# Side-chain recognition in a minibinder for methylated-DNA--protein-cysteine methyltransferase

The target was methylated-DNA--protein-cysteine methyltransferase.

Target sequence: MLYVSYYDSPIGKITLGAREDVLVGAWFEGQKYYMDKIIEDFEEKKDLPVLDQAEYWLDRYFAGQDPDPEELPLAPAGSDFRKEVWKIIAKIPYGCTITYGKIAKILAVKRGAKSISPQAVGGAVGHNPISVIIPCHRVIGSDGSLTGYAGGLEKKEWLLAHEEAHSR

Starting minibinder sequence: QQPNLNLGNPQKAFEQVVDLPGTRPVETFRALKKGLAEETDPRRRAAIERMIDLLRLVPPEEIAAAEAAQ

Here is the predicted structure of the unmutated complex.
Amino acid sequence: MLYVSYYDSPIGKITLGAREDVLVGAWFEGQKYYMDKIIEDFEEKKDLPVLDQAEYWLDRYFAGQDPDPEELPLAPAGSDFRKEVWKIIAKIPYGCTITYGKIAKILAVKRGAKSISPQAVGGAVGHNPISVIIPCHRVIGSDGSLTGYAGGLEKKEWLLAHEEAHSR
Amino acid sequence: QQPNLNLGNPQKAFEQVVDLPGTRPVETFRALKKGLAEETDPRRRAAIERMIDLLRLVPPEEIAAAEAAQ
């Protein structure tokens, strides 16, 4: 059983999803791949502790604070490769950015591989099931381009500007 | 040679930490730990902590050994 709650953010409604005591999703309404890995029935549940924790995390984030993603019991669904990408992304400091290519190089070193495709990293970014909390908006193109974010260019731009305004 | 981390500029410090061909991970880890001990701003402390945690992912064995030696 998936339990959901709905969070009103400054940039749109977010559906939060939990299984038991772990957070499996945070999706903007209208985003690409909205709830696309959810195959079970779901229902809205108020006062579920993990969903309350996620809402409080988002309250602090949108107030300009820097809550740690690891405060939440995150369980994003995806391939082992995508989970590795998301673990690296979770370590990008607030107000900082990194390129797809640099993440690919980090993964190549970690795996002892000669190279890892930046396009494969882009796939993980675009399929991020826990928006905002896993900070895929902090991953940018080598030319500074903001493509590849599931929530779209406008939301990515807003999140980066929000963090820049509160990093001073 | 010891890395000269620009901890007053988190973006530049982060770029130095993730520059893997030029990175000396144990020396970078030690510089971050020293910077964390001296830093009082919660936002900057959080940034340094995340950079340390990233080094624990890549390369994990060298960092684990350096932590155990402290």
């Amino acid at each position: 059983m998936l339990y959901v709650s709905y969070y009103d953010s400054p940039i749109g409604k977010i559906t939060l999803g939990a299984r038991e005591d772990v957070l499996v999703g945070a999706w903007f309404e209208g985003q690409k791949y909205y709830m696309d890995k959810i195959i079970e029935d779901f229902e809205e549940k108020k006062d579920l502790p993990v969903l309350d924790q996620a809402e409080y995390w988002l309250d602090r984030y949108f107030a300009g604070q820097d809550p740690d993603p690891e405060e939440l019991p995150l369980a994003p669904a995806g391939s082992d490769f995508r989970k590795e990408v998301w673990k690296i992304i979770a370590k990008i400091p607030y107000g900082c950015t990194i390129t797809y290519g640099k993440i690919a190089k980090i993964l190549a070193v970690k795996r002892g591989a000669k190279s890892i495709s930046p396009q494969a990293v882009g796939g993980a970014v675009g399929h991020n099931p826990i928006s905002v909390i896993i900070p895929c908006h902090r991953v940018i193109g080598s030319d500074g381009s903001l493509t590849g974010y599931a929530g779209g260019l406008e939301k990515k731009e807003w999140l980066l500007a929000h963090e820049e305004a509160h990093s001073r | 040679q010891q890395p000269n981390l620009n901890l007053g500029n988190p973006q530049k410090a982060f770029e130095q930490v993730v520059d893997l061909p030029g990175t000396r991970p144990v020396e970078t880890f030690r510089a971050l730990k020293k910077g964390l001990a001296e830093e009082t701003d919660p936002r900057r402390r959080a940034a340094i902590e995340r950079m340390i945690d990233l080094l624990r992912l890549v390369p994990p064995e060298e960092i684990a050994a350096a932590e155990a030696a402290q």

All structures and binding effects described here were predicted by computation, and none was measured.

## The third helix and its neighbours

Round 1 introduced D41N into the starting design, and the ranking stayed about the same. This binder loop position made no stable target contact as either aspartate or asparagine, so its negative charge apparently mattered little. The starting design remained the current lead.

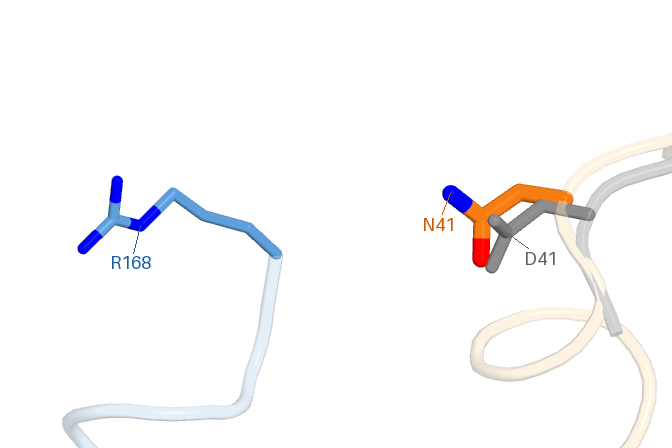
D41N near target Arg168, with the old side chain in gray, the new one in orange and the target in blue. In every panel, a dashed line is a polar contact in that particular model; the text follows the consensus of the predictions, so the two can differ.

In round 2, M51K ranked far lower and was discarded. Binder Met51, in the third helix, had rested against target Pro93, whereas the lysine variant could not be placed reliably on the target. Bringing a charge against the nonpolar proline ring may have carried a heavy cost in lost hydration.

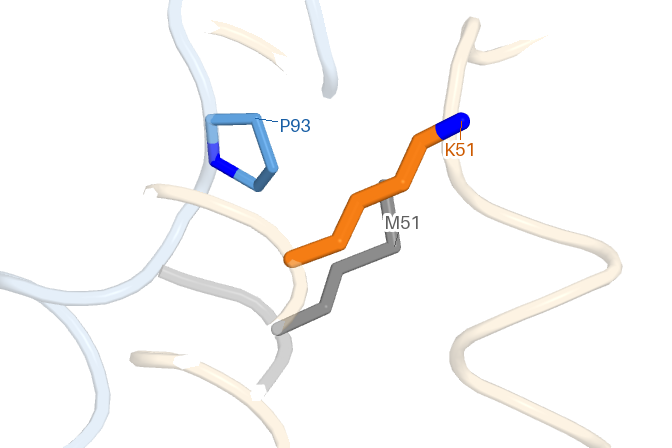
M51K beside target Pro93, with the variant laid onto the earlier design's pose.

With Q11P in round 3, the design was expected to be a much weaker binder and was dropped. Gln11, in the binder's first helix, had lain against target Cys96 and hydrogen-bonded to the backbone of Thr97. No dependable binding arrangement emerged for the variant. Proline cannot donate a hydrogen bond and can distort a helix, and either could have contributed.

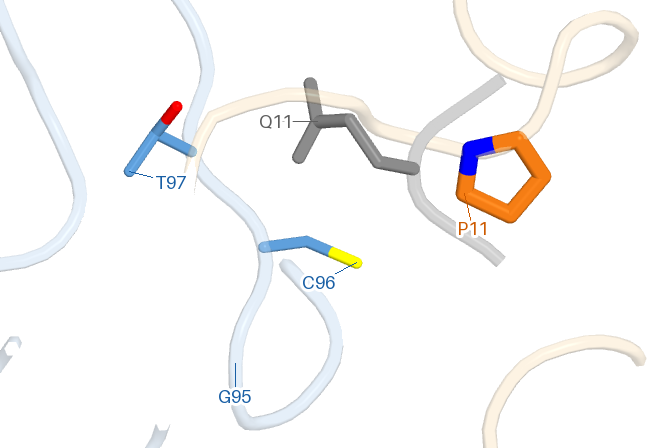
Q11P with target Gly95, Cys96 and Thr97.

## The aliphatic contacts around target Ile106

L54I, in round 4, left the modelled interface about as good as before and was not kept. Like leucine, isoleucine lay against target Lys91, whose long hydrocarbon stem offers a nonpolar surface. Binder Leu57 lost its contact with target Lys87, and binder Val58 with target Ile106, at little apparent cost.

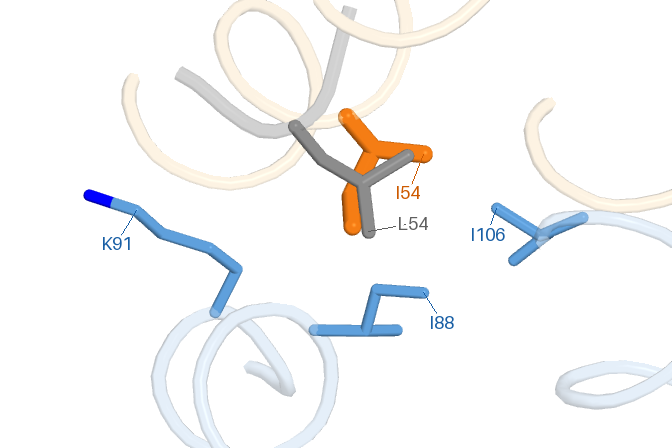
L54I among target Ile88, Lys91 and Ile106.

Round 5 tested V58L, which ranked level with the current lead and did not replace it. Binder Val58 had touched target Ile106, Val109 and Lys110, but leucine reached only Val109. Binder Leu54 picked up the Ile106 contact, perhaps in compensation, while Asp53 lost its salt bridge to target Lys91 and Leu57 parted from target Lys87.

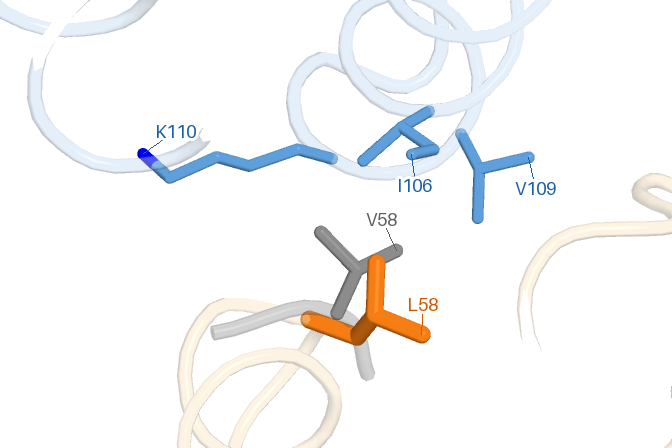
V58L facing target Ile106, Val109 and Lys110.

At the same position, V58P was predicted in round 6 to destabilize the complex greatly and was rejected. Proline still met target Val109 and Lys110, though not Ile106. Binder Met51 and Leu57 lost target Pro93 and Lys87, respectively, while Leu54 gained target Ile88. Because leucine had given up Ile106 without penalty, the likelier cause was proline's effect on the helical backbone.

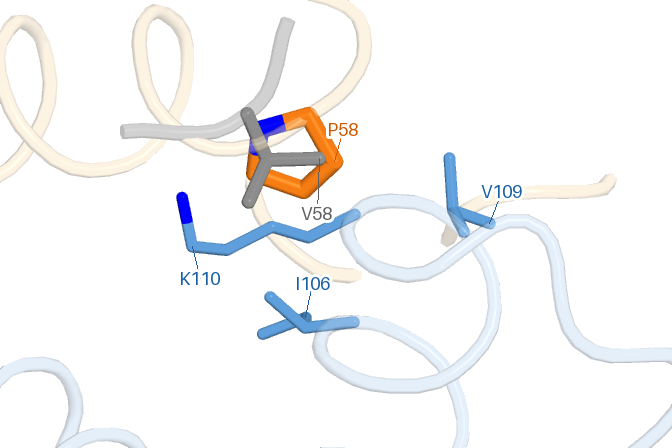
V58P with target Ile106, Val109 and Lys110.

The modelled interface deteriorated with V18L in round 7, so valine stayed. Leucine preserved the packing of this first-helix position against target Ile98, Lys102 and Ile106, and its backbone added a hydrogen bond to Lys102. Across the interface, binder Leu54 gained target Ile88, while Leu57 and Val58 lost target Lys87 and Lys110, respectively. The longer side chain may have changed how the helices sat, outweighing the new bond.

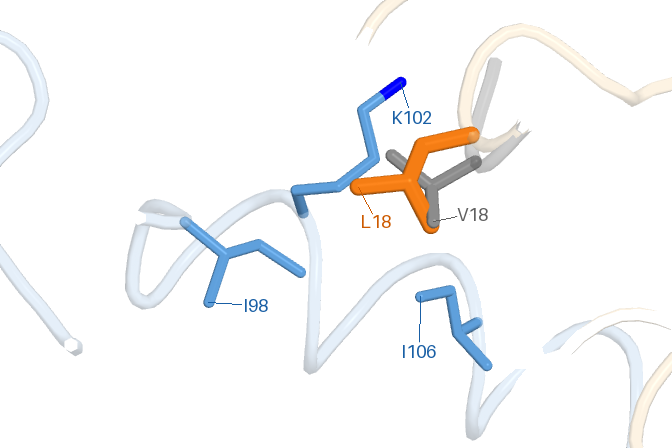
V18L against target Ile98, Lys102 and Ile106.

## The target loops at Asp66 and Pro93

In round 8, R50L ranked lower and was set aside. Binder Arg50 had formed a salt bridge with target Asp66 and leaned on Lys91, despite the nearby positive charge of target Arg138. Leucine contacted target Lys91 and Ile92, and the binder adopted a different pose. The salt bridge had probably helped to orient the binder, a role that nonpolar packing could not fill.

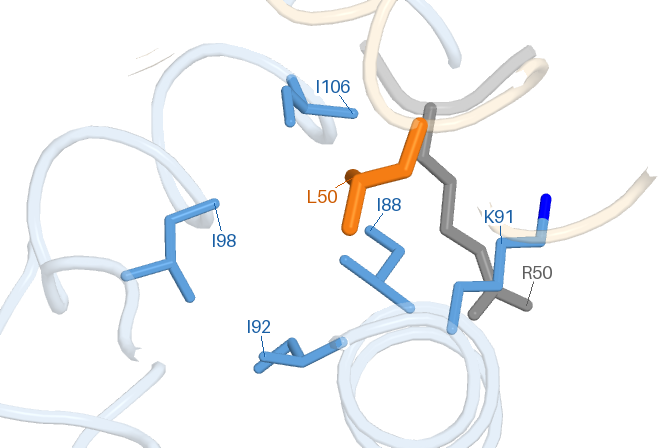
R50L with target Ile88, Lys91, Ile92, Ile98 and Ile106, the old binder laid onto the new pose.

A47I made no appreciable difference to the ranking in round 9 and was not adopted. Isoleucine sat on target Pro93 as alanine had, and binder Arg50 also came against that ring. The site seemed to have room for extra bulk without rewarding it.

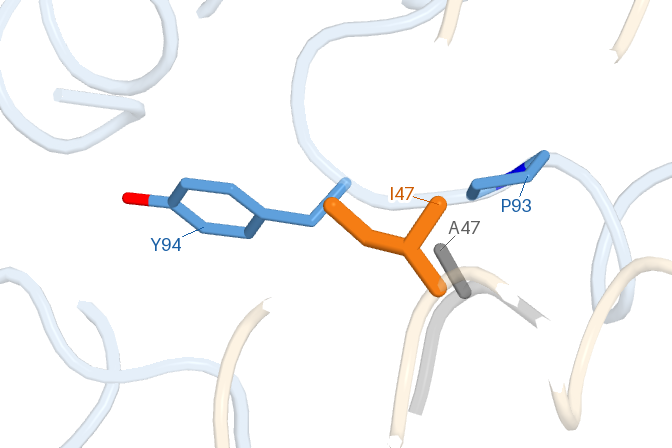
A47I beside target Pro93 and Tyr94.

## The rim near target Val109 and beyond

Round 10 brought P59R, and the modelled interface improved. Binder Pro59, in the loop after the third helix, had made no lasting target contact, whereas arginine lay against target Val109. Binder Leu54 gained target Ile88 and Leu57 gained target Lys110, although Met51 left target Pro93. No salt bridge appeared, so the benefit may have come from arginine's aliphatic stem or from a less constrained loop. This variant became the current lead.

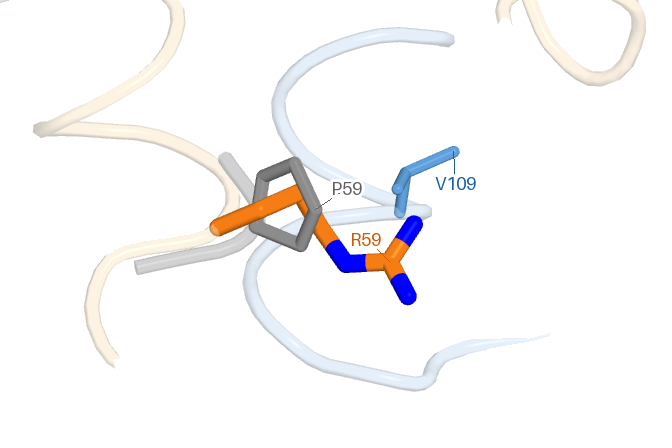
P59R next to target Val109.

Adding E62L in round 11 gave a design expected to bind about as well as the current lead, which was retained. Neither glutamate nor leucine at this position in the binder's fourth helix engaged the target consistently, so the added nonpolar surface apparently had no partner.

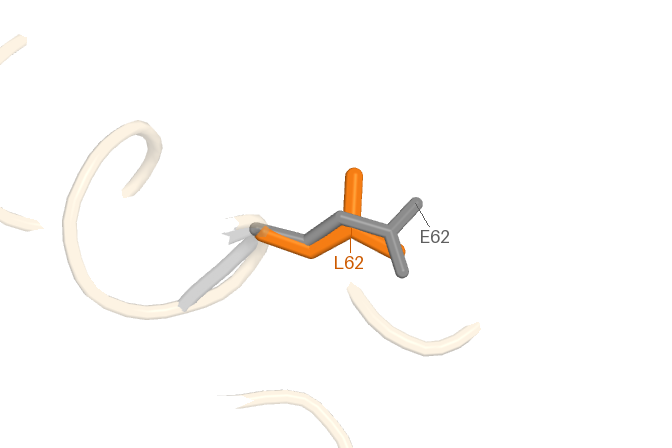
E62L, with no target residue close enough to be drawn.

P21I, in round 12, was predicted to stabilize the complex. Pro21, in the binder's first helix, had lacked a persistent target contact, and isoleucine only grazed target Val109. Binder Leu20 and Leu54 even lost their packing against target Ile106 and Ile88, respectively. The contacts did not explain the gain, though replacing a helical proline might have eased the backbone. P21I joined P59R in the current lead.

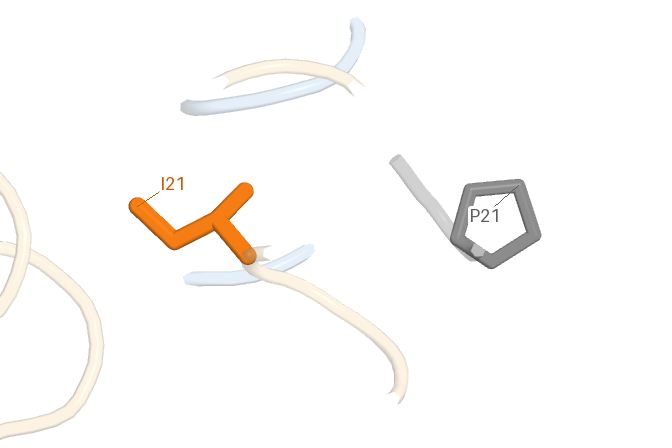
P21I, with the old binder laid onto the new pose and no target residue near enough to be drawn.

## Along the third helix

In round 13, L57E left the ranking essentially unchanged and was not carried forward. Binder Leu57 had touched target Lys87, Ile88 and Lys110. Glutamate kept Lys87, gave up Ile88 and formed a salt bridge with Lys110, while binder Arg50 gained contact with target Asp68. On this lysine-rich surface, charge pairing seemed to make up for the lost packing.

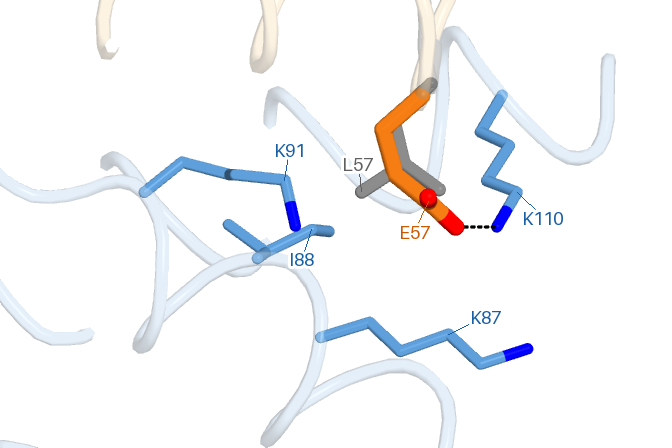
L57E among target Lys87, Ile88, Lys91 and Lys110.

The mutation in round 14, A46L, was predicted neither to stabilize nor to destabilize the complex appreciably, and the current lead stood. Binder Ala46 had only brushed target Asp66, whereas leucine settled against it and binder Arg43 lost that contact. Binder Ala47 left target Pro93, and Arg50 exchanged target Lys91 for Asp68 and Pro93. The bulk appeared mainly to redistribute contacts.

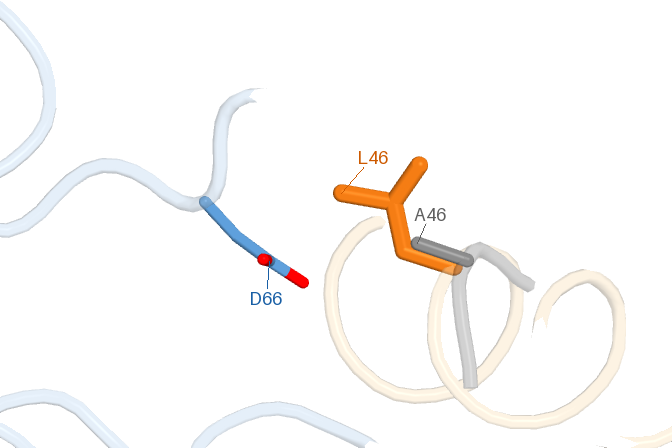
A46L beside target Asp66.

E49K ranked about the same in round 15 and was not retained. Neither side chain at this binder position held a contact with the target, which probably explained why even a charge reversal was tolerated.

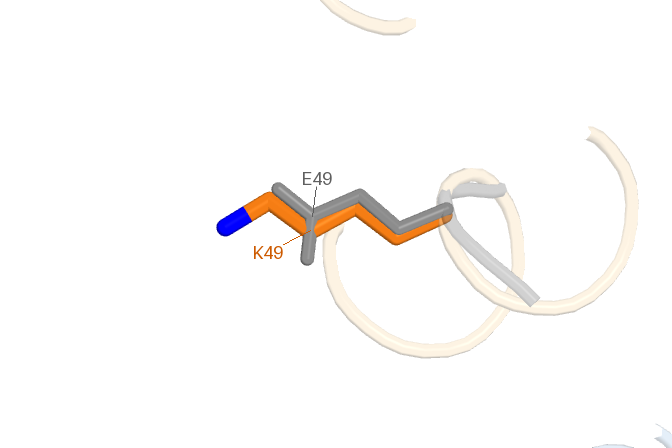
E49K, with no target residue within drawing range.

Round 16 tried L54K, which was expected to be a weaker binder and was rejected. Binder Leu54 had by now rested against both target Lys91 and Ile106. Lysine kept Lys91 and hydrogen-bonded to the backbone of target Ile88, but lost Ile106. Binder Arg50 moved from target Lys91 to Pro93, Met51 regained Pro93, and Asp53 recovered its salt bridge to Lys91. Since isoleucine had been tolerated earlier, the cost of placing a charge in nonpolar surroundings probably exceeded these gains.

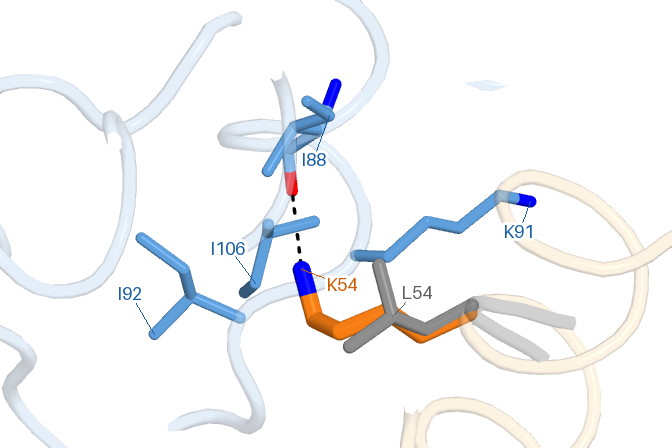
L54K with target Ile88, Lys91, Ile92 and Ile106.

With A47V in round 17, the modelled interface held steady and the current lead stayed in place. Valine maintained alanine's contact with target Pro93, which binder Arg50 also reached. Binder Arg43 lost target Tyr94, and Asp53 approached the like charge of target Asp68. As with isoleucine, a larger side chain brought no net benefit.

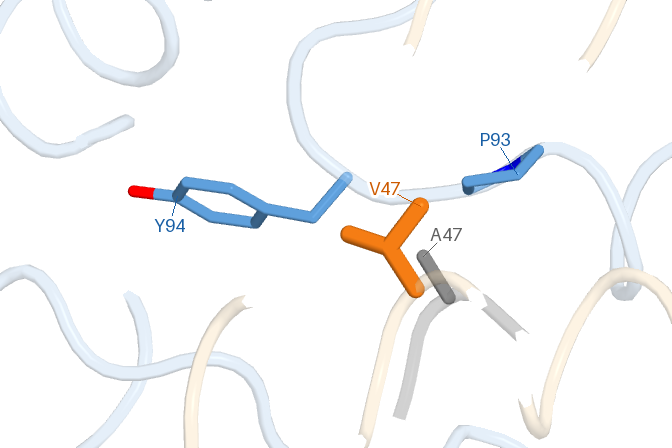
A47V next to target Pro93 and Tyr94.

## The interface as a whole

The best design was P21I+P59R, which ranked far higher than the start and had a confidently predicted interface.

Final sequence: QQPNLNLGNPQKAFEQVVDLIGTRPVETFRALKKGLAEETDPRRRAAIERMIDLLRLVRPEEIAAAEAAQ

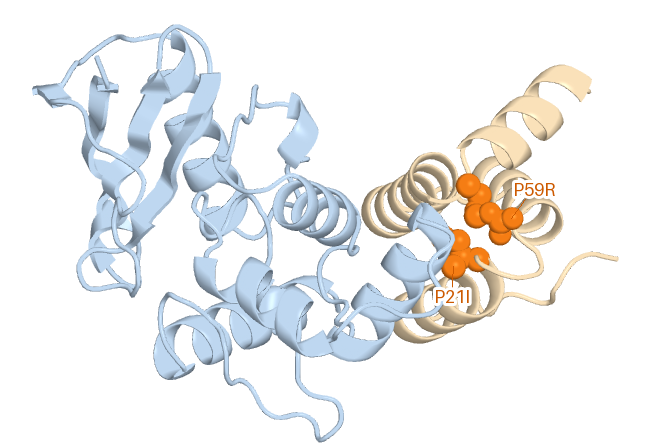
The final complex, with the target in pale blue, the binder in pale orange and the P21I+P59R side chains as orange spheres.

Both retained mutations replaced prolines at the rim, yet neither new side chain was among the firm contacts of the final model, suggesting an indirect benefit. The binder's first and third helices carried the interface. In the first, Gln11 bonded to the backbone of target Thr97, Phe14 covered target Ile92, Pro93, Cys96 and Ile98, Val18 met target Ile98, Lys102 and Ile106, and Asp19 paired with target Lys102. In the third, Arg43 bonded to the backbones of target Gly64 and His166, Arg50 paired with target Asp66, and Leu54, Leu57 and Val58 lay across the target's aliphatic side chains and lysine stems. Binder Phe14, Asp19 and Arg43 were never mutated, so their importance remained an inference.

The predictions favored a binder with glutamine at 11, a compact valine at 18, arginine at 50 and nonpolar side chains at 51 and 54, together with isoleucine at 21 and arginine at 59. They tolerated larger aliphatic residues at 46, 47 and 58, and glutamate at 57. They disfavored lysine at 51 or 54, leucine at 18 or 50, and proline at the helical contact positions 11 and 58.